# Fitting a helical minibinder to a bacterial NAD(P)-binding domain

A surface that mixes exposed hydrocarbon with charged loops poses an awkward chemical problem. A binder has to cover the greasy parts closely without stranding the neighboring charges away from water. This was the situation on a bacterial NAD(P)-binding domain-containing protein, approached here with a 76-residue minibinder.

Target sequence: MNDTIAVIGATRGTGLAAMRQLIDAGRPATAVVRSVEKARGLFGDKATLVYGDVTRPETLAQAIDPDWAGIVFTVDITGGIAGRGMFASREKIRAVMYGGLVNTVEACKQRGFKGRLVLLSTIGLSIPSTGMKILNWVKPGLRDHSIDKAEYLKKSGLDWTVVRAGILNDKPGGAHALTITGEDRPLEMRYQIARADLARVMLACVTDPAISKREFSVFWGEAGHDSDAELAAKLAALAG

Starting binder sequence: SSHAKEIAPPEAVFAKDFAKHKAAYVKIVNKVNADGSLGDDEKDKKRDEALLGFLYNSDKADAVLDKGIRKVLGLN

In silico complex, binder last:
Amino acid sequence: MNDTIAVIGATRGTGLAAMRQLIDAGRPATAVVRSVEKARGLFGDKATLVYGDVTRPETLAQAIDPDWAGIVFTVDITGGIAGRGMFASREKIRAVMYGGLVNTVEACKQRGFKGRLVLLSTIGLSIPSTGMKILNWVKPGLRDHSIDKAEYLKKSGLDWTVVRAGILNDKPGGAHALTITGEDRPLEMRYQIARADLARVMLACVTDPAISKREFSVFWGEAGHDSDAELAAKLAALAG
Amino acid sequence: SSHAKEIAPPEAVFAKDFAKHKAAYVKIVNKVNADGSLGDDEKDKKRDEALLGFLYNSDKADAVLDKGIRKVLGLN
């Protein structure tokens, strides 16, 4: 295995934050993208850019390098949904979010990938809340697709980590200590996390042996900042 | 009766305000999507801010409000 981390979902949101952190740290990074030209505009020559569409399995089999240290999977369907109804159809959302994960897992197995797949999920899948109802309305079937994709990954035979993020915002990272727990939380505004903080956690999960085949929730705690050693200790506490 | 009003008004006020918050969210998202001057990153940021606003204003949910919320969202 090489030191490369691949990001699937690299051009937006948490995936973009992860790519920027890898680049800023001078770490080997590959962006798996639907448009290499658009990704060149974001990353220049500072990352490897590979074509891959999670809805087209053959493109993933060609994109995946079995020697990558890990994959950070942040694929989502963004809001800004076409015209009437404003939201992507349940079928389109399922094809991208769930189907995209399935196709990625199967391509990883076909290629002999031995690294870890770190999957972005959400808090609130097991606890009813108005926030989850809103998200399911915005992205029809979101709860079910999120449950199904995590279960598919867990049964795949790959090494994996599932990260249940609190409500995402775009505030600066590094201003909060993080709460990391095996327990779920309702999708409520008191459980937030900046995309930059989440990206840092997901990147740390790629090689940390303590969280192989673990699922956990992460969101902001008190004002402050976890050192790398403090973050590693919080992740290690999940194991026991 | 005044006792019945005291039991109902927070729920009724929330349900009406929830519909307003949904409509405000929809209006912002439509405007952002149609704005050709915004790049993809800026559109994502503005849609996210709109969603956070909707979540923030709706963060008073309890079991009594659930039926009204489901109706406004078109959920059964």

All structures and effects on binding were computed, and none has been tested by experiment.

In the starting model, two binder helices lay against the target. They covered a hydrophobic helical patch formed by the target's Ile134, Leu135, Trp137 and Val138, and the second helix also reached the loop carrying Met189. The target's Arg12, Asp170 and Arg195 lay along the same interface. Each candidate carried one substitution and was compared with the parent sequence, meaning the best design up to that point.

## The binding face of the second helix

The first candidate carried L55F. The binder's Leu55 had bridged the helical patch and the loop, touching the target's Gly131, Ile134, Ile167 and Met189. Relative to the parent sequence, L55F was predicted to weaken the interaction. Phenylalanine kept those partners and added Leu187, but the pose shifted, bringing the binder's Asp59 against the target's Glu188 and taking its Leu51 off Leu135. The ring may have been too bulky to fit without displacing the helix.

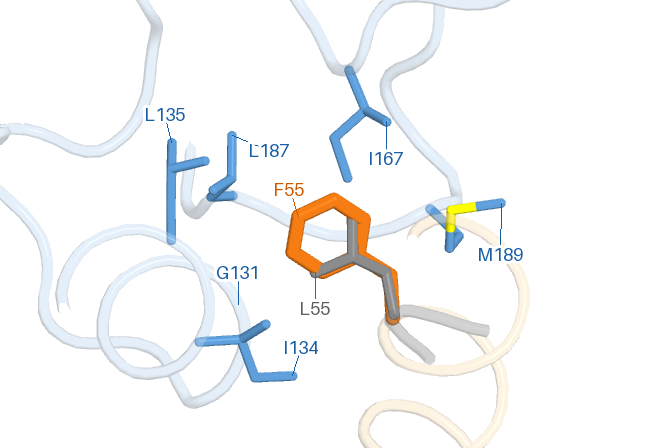
L55F near the target's Gly131, Ile134, Ile167, Leu187 and Met189, with the old side chain in gray, the new one in orange and target residues in blue. These views use one predicted model apiece and draw its polar contacts as dashes; the discussion ignores those that don't recur across predictions.

D48W replaced a binder aspartate that formed a salt bridge with the target's Arg195 while sitting close to the like charge of Asp170. Predicted affinity declined from that of the parent. Tryptophan lay against the target's Thr78 and Leu168 and hydrogen-bonded to the Leu168 backbone, but the binder moved, separating its Leu51 from Leu135 and its Leu55 from Ile167. The new contacts apparently could not repay the lost salt bridge and the disturbed packing.

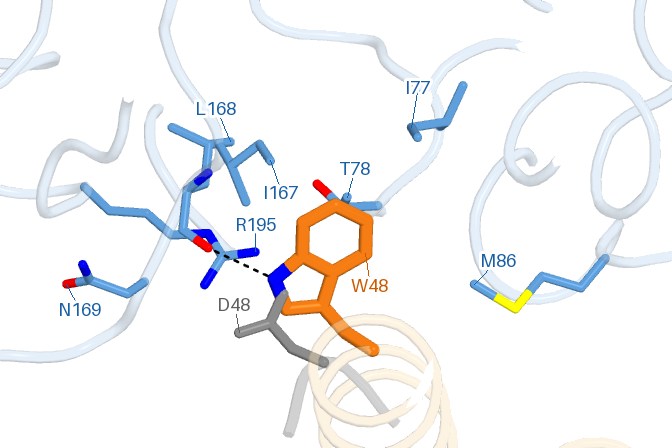
D48W among the target's Thr78, Leu168 and Arg195.

D59N altered a binder residue that rested on the target's Met189 and hydrogen-bonded to its backbone. With this substitution, the binder was expected to grip more loosely than the parent. Asparagine still touched Met189, but the hydrogen bond disappeared, as did the contact between the binder's Leu55 and Met189. Since the two side chains are nearly the same shape, the likely cause was that an amide accepts hydrogen bonds less strongly than a carboxylate.

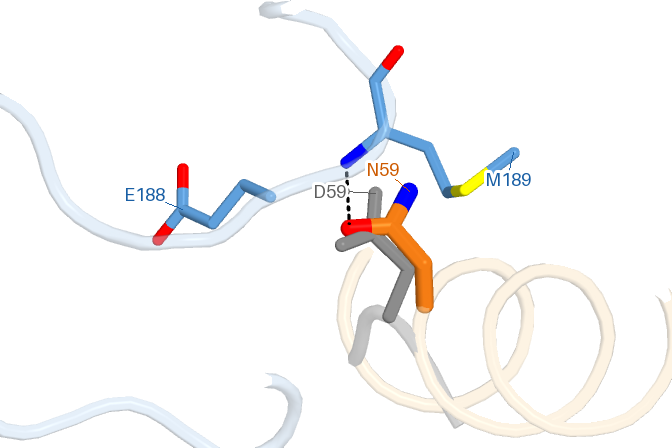
D59N beside the target's Glu188 and Met189.

## The margins of the interface

H21Y fell in the binder's first helix, where His21 had no consistent contact with the target. The substitution greatly strengthened predicted binding, and this candidate became the parent sequence. Tyr21 made no consistent contact either, so the interface offered no direct explanation. The larger ring might have helped the binder's helices pack together, but that is conjecture.

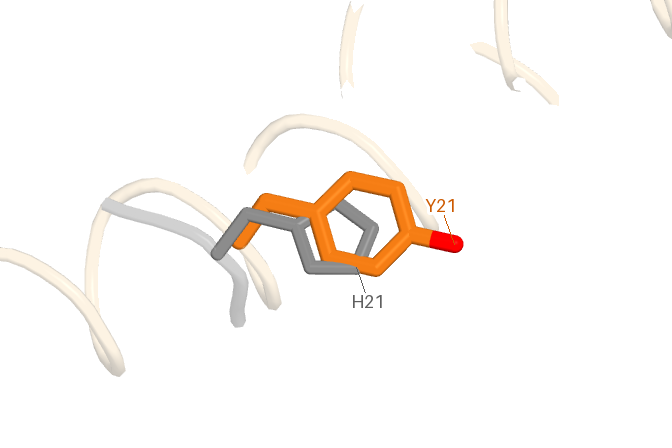
H21Y, with no target residue close enough to be drawn.

D41T removed a binder carboxylate that, in the new parent, paired with the target's Lys38. According to the model, it probably lowered affinity. Threonine found no lasting partner, while the binder's Arg47 left the target's Gly79 and approached the like charge of Arg12. Losing an attraction and acquiring a repulsion would plausibly account for the decline.

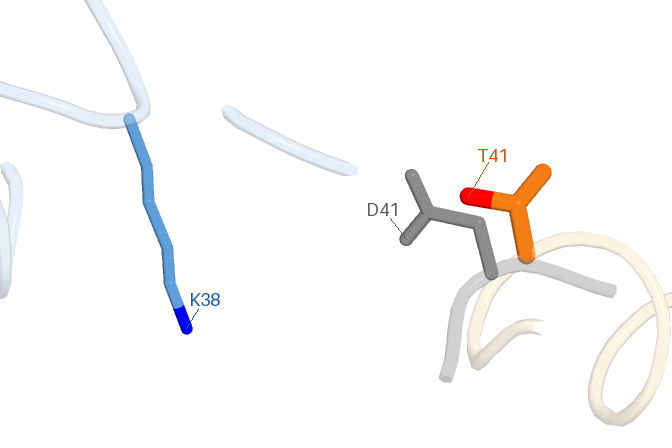
D41T near the target's Lys38.

N33A trimmed a first-helix side chain that had no regular partner on the target. The modeled interaction was neither appreciably stronger nor weaker, and the parent was retained. Alanine likewise made no regular contact, and although the binder's Leu52 lost touch with the target's Asn169, that seemed to matter little.

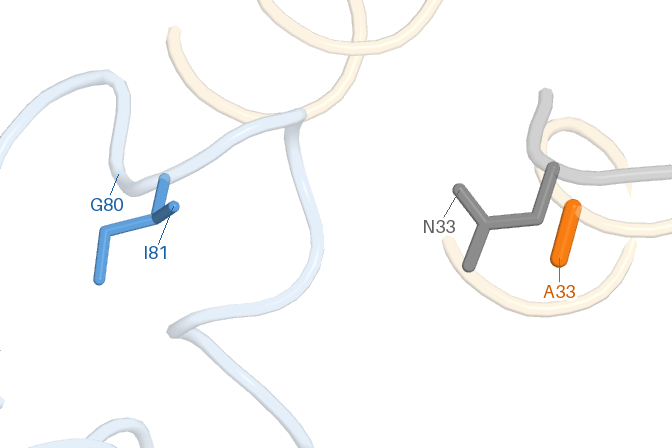
N33A near the target's Gly80 and Ile81.

Y56W enlarged the binder ring that lay against the target's Met189. The result was a decline in predicted affinity from the parent. Tryptophan lay against the same methionine and gained no other partner. Aromatic rings often pair well with methionine, but extra ring surface evidently bought nothing here, and the contacts did not explain the penalty.

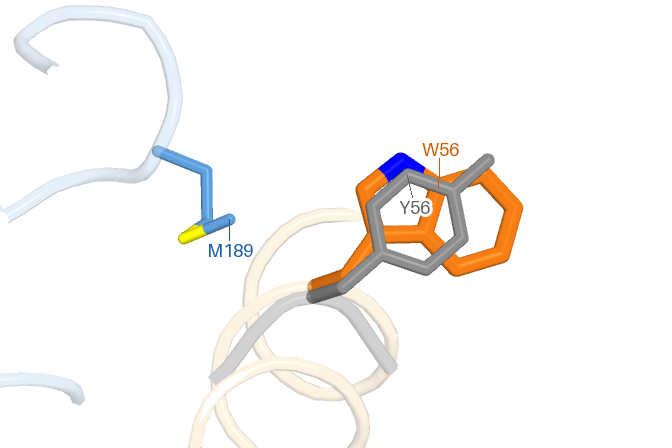
Y56W against the target's Met189.

## The hydrophobic patch and the binder's amino terminus

L51E introduced a charge where the binder's Leu51 had nestled against the target's Leu135. Once this change was made, the binder was expected to hold far more loosely than the parent. No reliable pose emerged, so new contacts could not be assigned. A carboxylate would presumably pay heavily for shedding its water in such a nonpolar place.

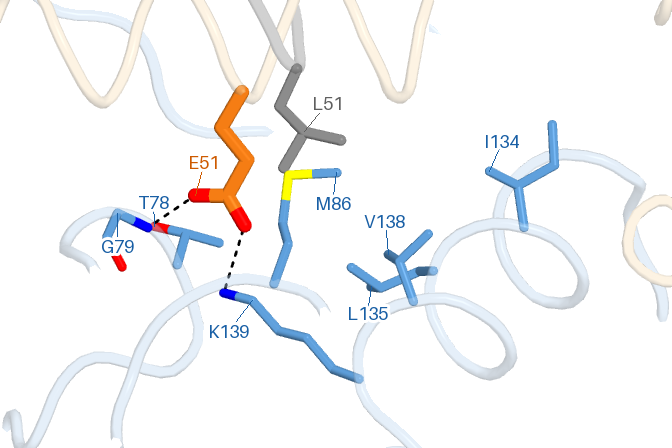
L51E near the target's Ile134, Leu135, Val138 and Lys139.

L51F put an aromatic ring in place of the same leucine, again opposite the target's Leu135. It sharply weakened predicted binding, and this pose was also too uncertain to interpret. Together, the two substitutions suggested that hydrophobicity alone was insufficient and that the position needed something close to leucine's size and shape.

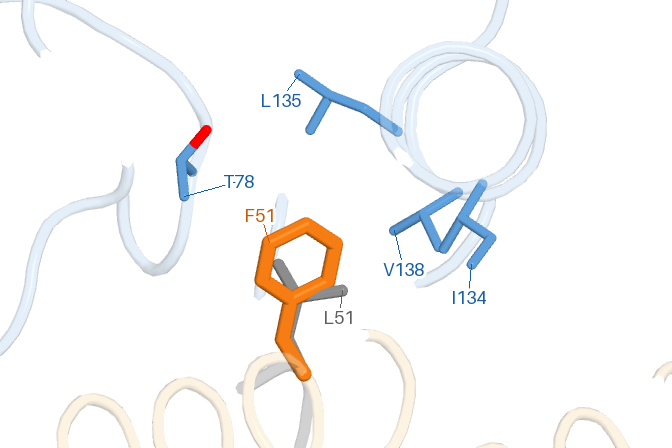
L51F near the target's Thr78, Ile134, Leu135 and Val138.

S2L changed a serine in the binder's amino-terminal loop that had no persistent contact with the target. By the model's estimate, affinity probably fell a long way. Leucine did not engage the target either, and the only change noted was that the binder's Asp48 moved away from the target's Asp170. The contacts left this large loss unexplained.

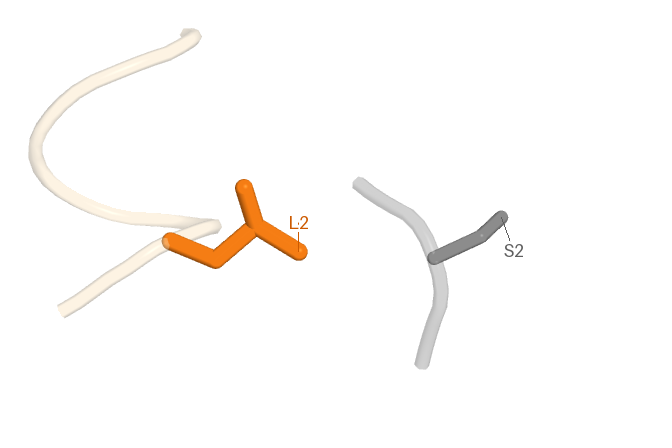
S2L, with the old binder laid onto the new pose and no target residue close enough to be drawn.

F18R exchanged a first-helix ring, which had covered the target's Thr130 and Ile134, for a long cationic side chain. Relative to the parent, the predicted interaction became much weaker. Arginine settled on no target residue, and the binder's Arg47 moved from the target's Gly79 to Gly83. The loss of nonpolar cover over Ile134 was the likeliest cause.

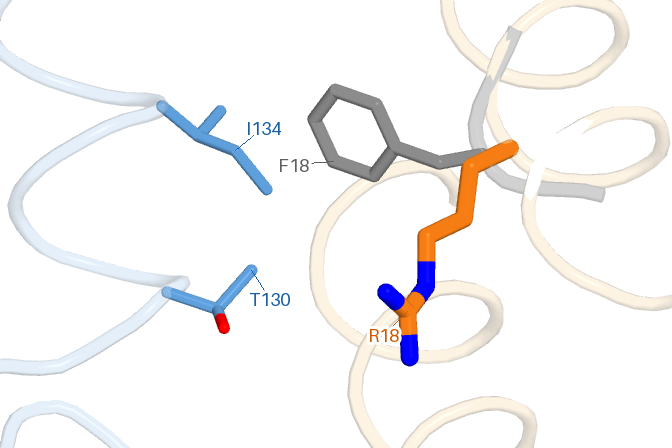
F18R near the target's Thr130 and Ile134.

## Polar contacts along the second helix

D44E lengthened a binder side chain that formed a salt bridge with the target's Arg12 and touched Thr78. Computed affinity dropped below the parent's. Glutamate preserved the salt bridge but lost Thr78, and the binder's Val29 came away from the target's Met86. The right charge was apparently not enough, and the shorter reach of aspartate seemed to fit better.

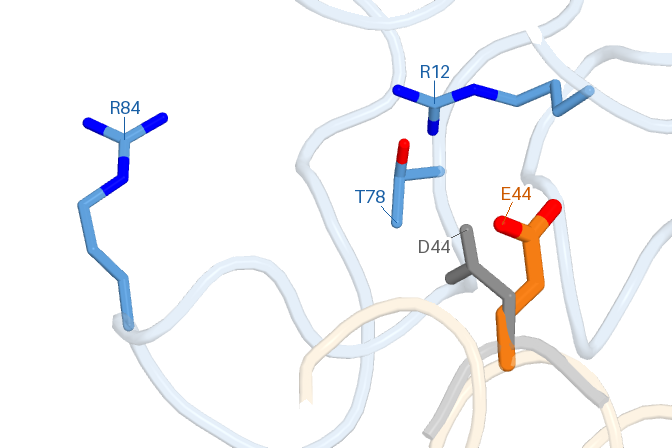
D44E near the target's Arg12, Thr78 and Arg84.

D62Y replaced the binder aspartate that hydrogen-bonded to the target's Thr130. This candidate was predicted to grip less tightly than its parent. Tyrosine only grazed Thr130, while the binder's Val29 and Arg47 lost their respective contacts with Met86 and Gly79. A compact hydrogen-bond acceptor appeared more useful here than a ring with little to lie on.

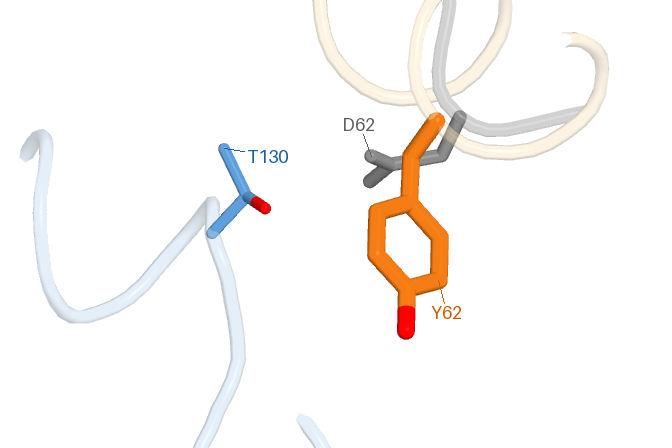
D62Y beside the target's Thr130.

## The contacts at Met189 and Ile134

Y56Q swapped the binder tyrosine on the target's Met189 for a flexible amide. It left predicted binding essentially as it was, so the parent stood. Glutamine maintained the Met189 contact, and the binder's Asp48 drew away from the target's Asp170 without evident benefit. An aromatic ring was therefore probably not essential at position 56.

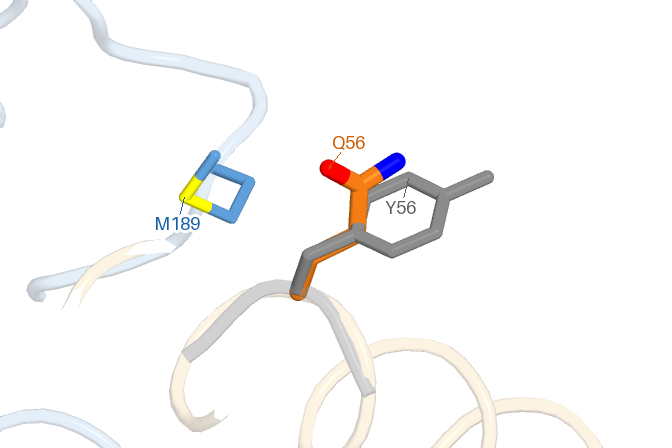
Y56Q against the target's Met189.

F18S cut the binder's contact with the target's Thr130 and Ile134 back to a small polar side chain. In the model, this probably lowered affinity severely. The complex had no dependable pose. With both a long charged replacement and a short polar one faring so poorly, Phe18 most likely served as a hydrophobic anchor.

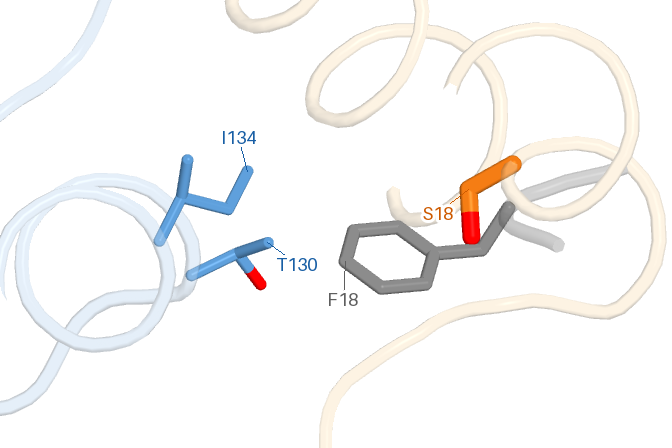
F18S near the target's Thr130 and Ile134.

Y56H placed a smaller ring where the binder's tyrosine met the target's Met189. Relative to the parent, it was predicted to make the interaction stronger, and it was carried forward alongside H21Y. Histidine touched the same methionine and nothing new, so the contacts did not reveal the reason. A compact, polar ring may suit this spot, combining some of tyrosine's flat surface with a polarity like glutamine's.

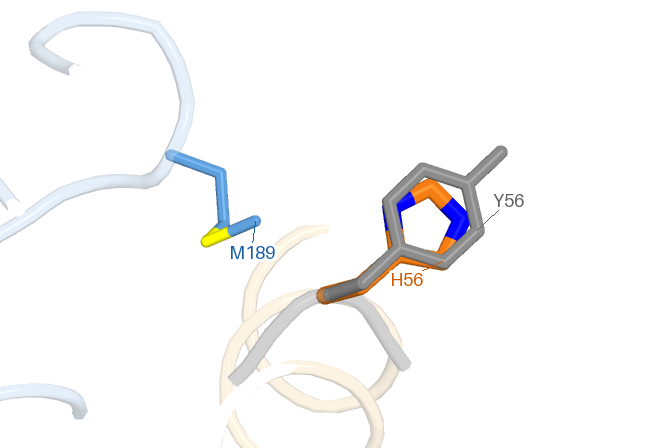
Y56H against the target's Met189.

H56M then replaced that histidine, still resting on the target's Met189, with a flexible nonpolar chain. Predicted affinity declined steeply from the new parent. Methionine kept the contact, and the binder's Asp48 again moved away from the target's Asp170. Every residue tried at position 56 touched Met189, so that contact could not distinguish them. A preference for modest size and some polarity fitted the series, but remained an inference.

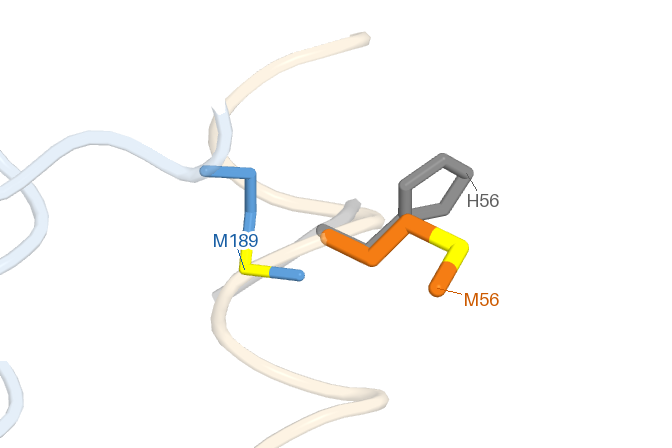
H56M against the target's Met189.

## The assembled interface

The best design combined H21Y and Y56H. It had a confidently modeled interface and was predicted to bind far better than the starting sequence.

Final binder sequence: SSHAKEIAPPEAVFAKDFAKYKAAYVKIVNKVNADGSLGDDEKDKKRDEALLGFLHNSDKADAVLDKGIRKVLGLN

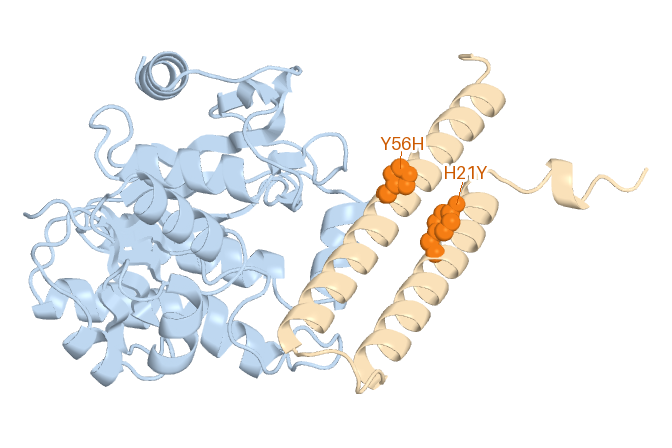
The final complex, with the target in pale blue, the binder in pale orange and the H21Y and Y56H side chains as orange spheres.

## What the target asks of a binder

The predictions favored a closely fitted hydrophobic center, with the binder's Phe18 over Thr130 and Ile134, Leu51 against Leu135, and Leu55 between the helical patch and Met189. The binder's Lys22, Tyr25, Val26 and Phe54 surrounded the target's Trp137, and its Leu52 touched Met189, although these positions were never varied.

Around that center, the models favored aspartates on the binder: Asp41 for the target's Lys38, Asp44 for Arg12, Asp48 for Arg195, Asp59 for the Met189 backbone and Asp62 for Thr130. Histidine was the best residue tried at binder position 56. Away from the contacts, tyrosine was preferred at 21 and serine at 2, for reasons the interface did not show.

The predictions argued against polar residues at binder position 18, charge at 51, phenylalanine at 51 or 55, tryptophan or methionine at 56, and trading those aspartates for neutral or longer side chains. Larger rings sometimes reached new target residues, but in the models those gains did not make up for disturbing the existing fit.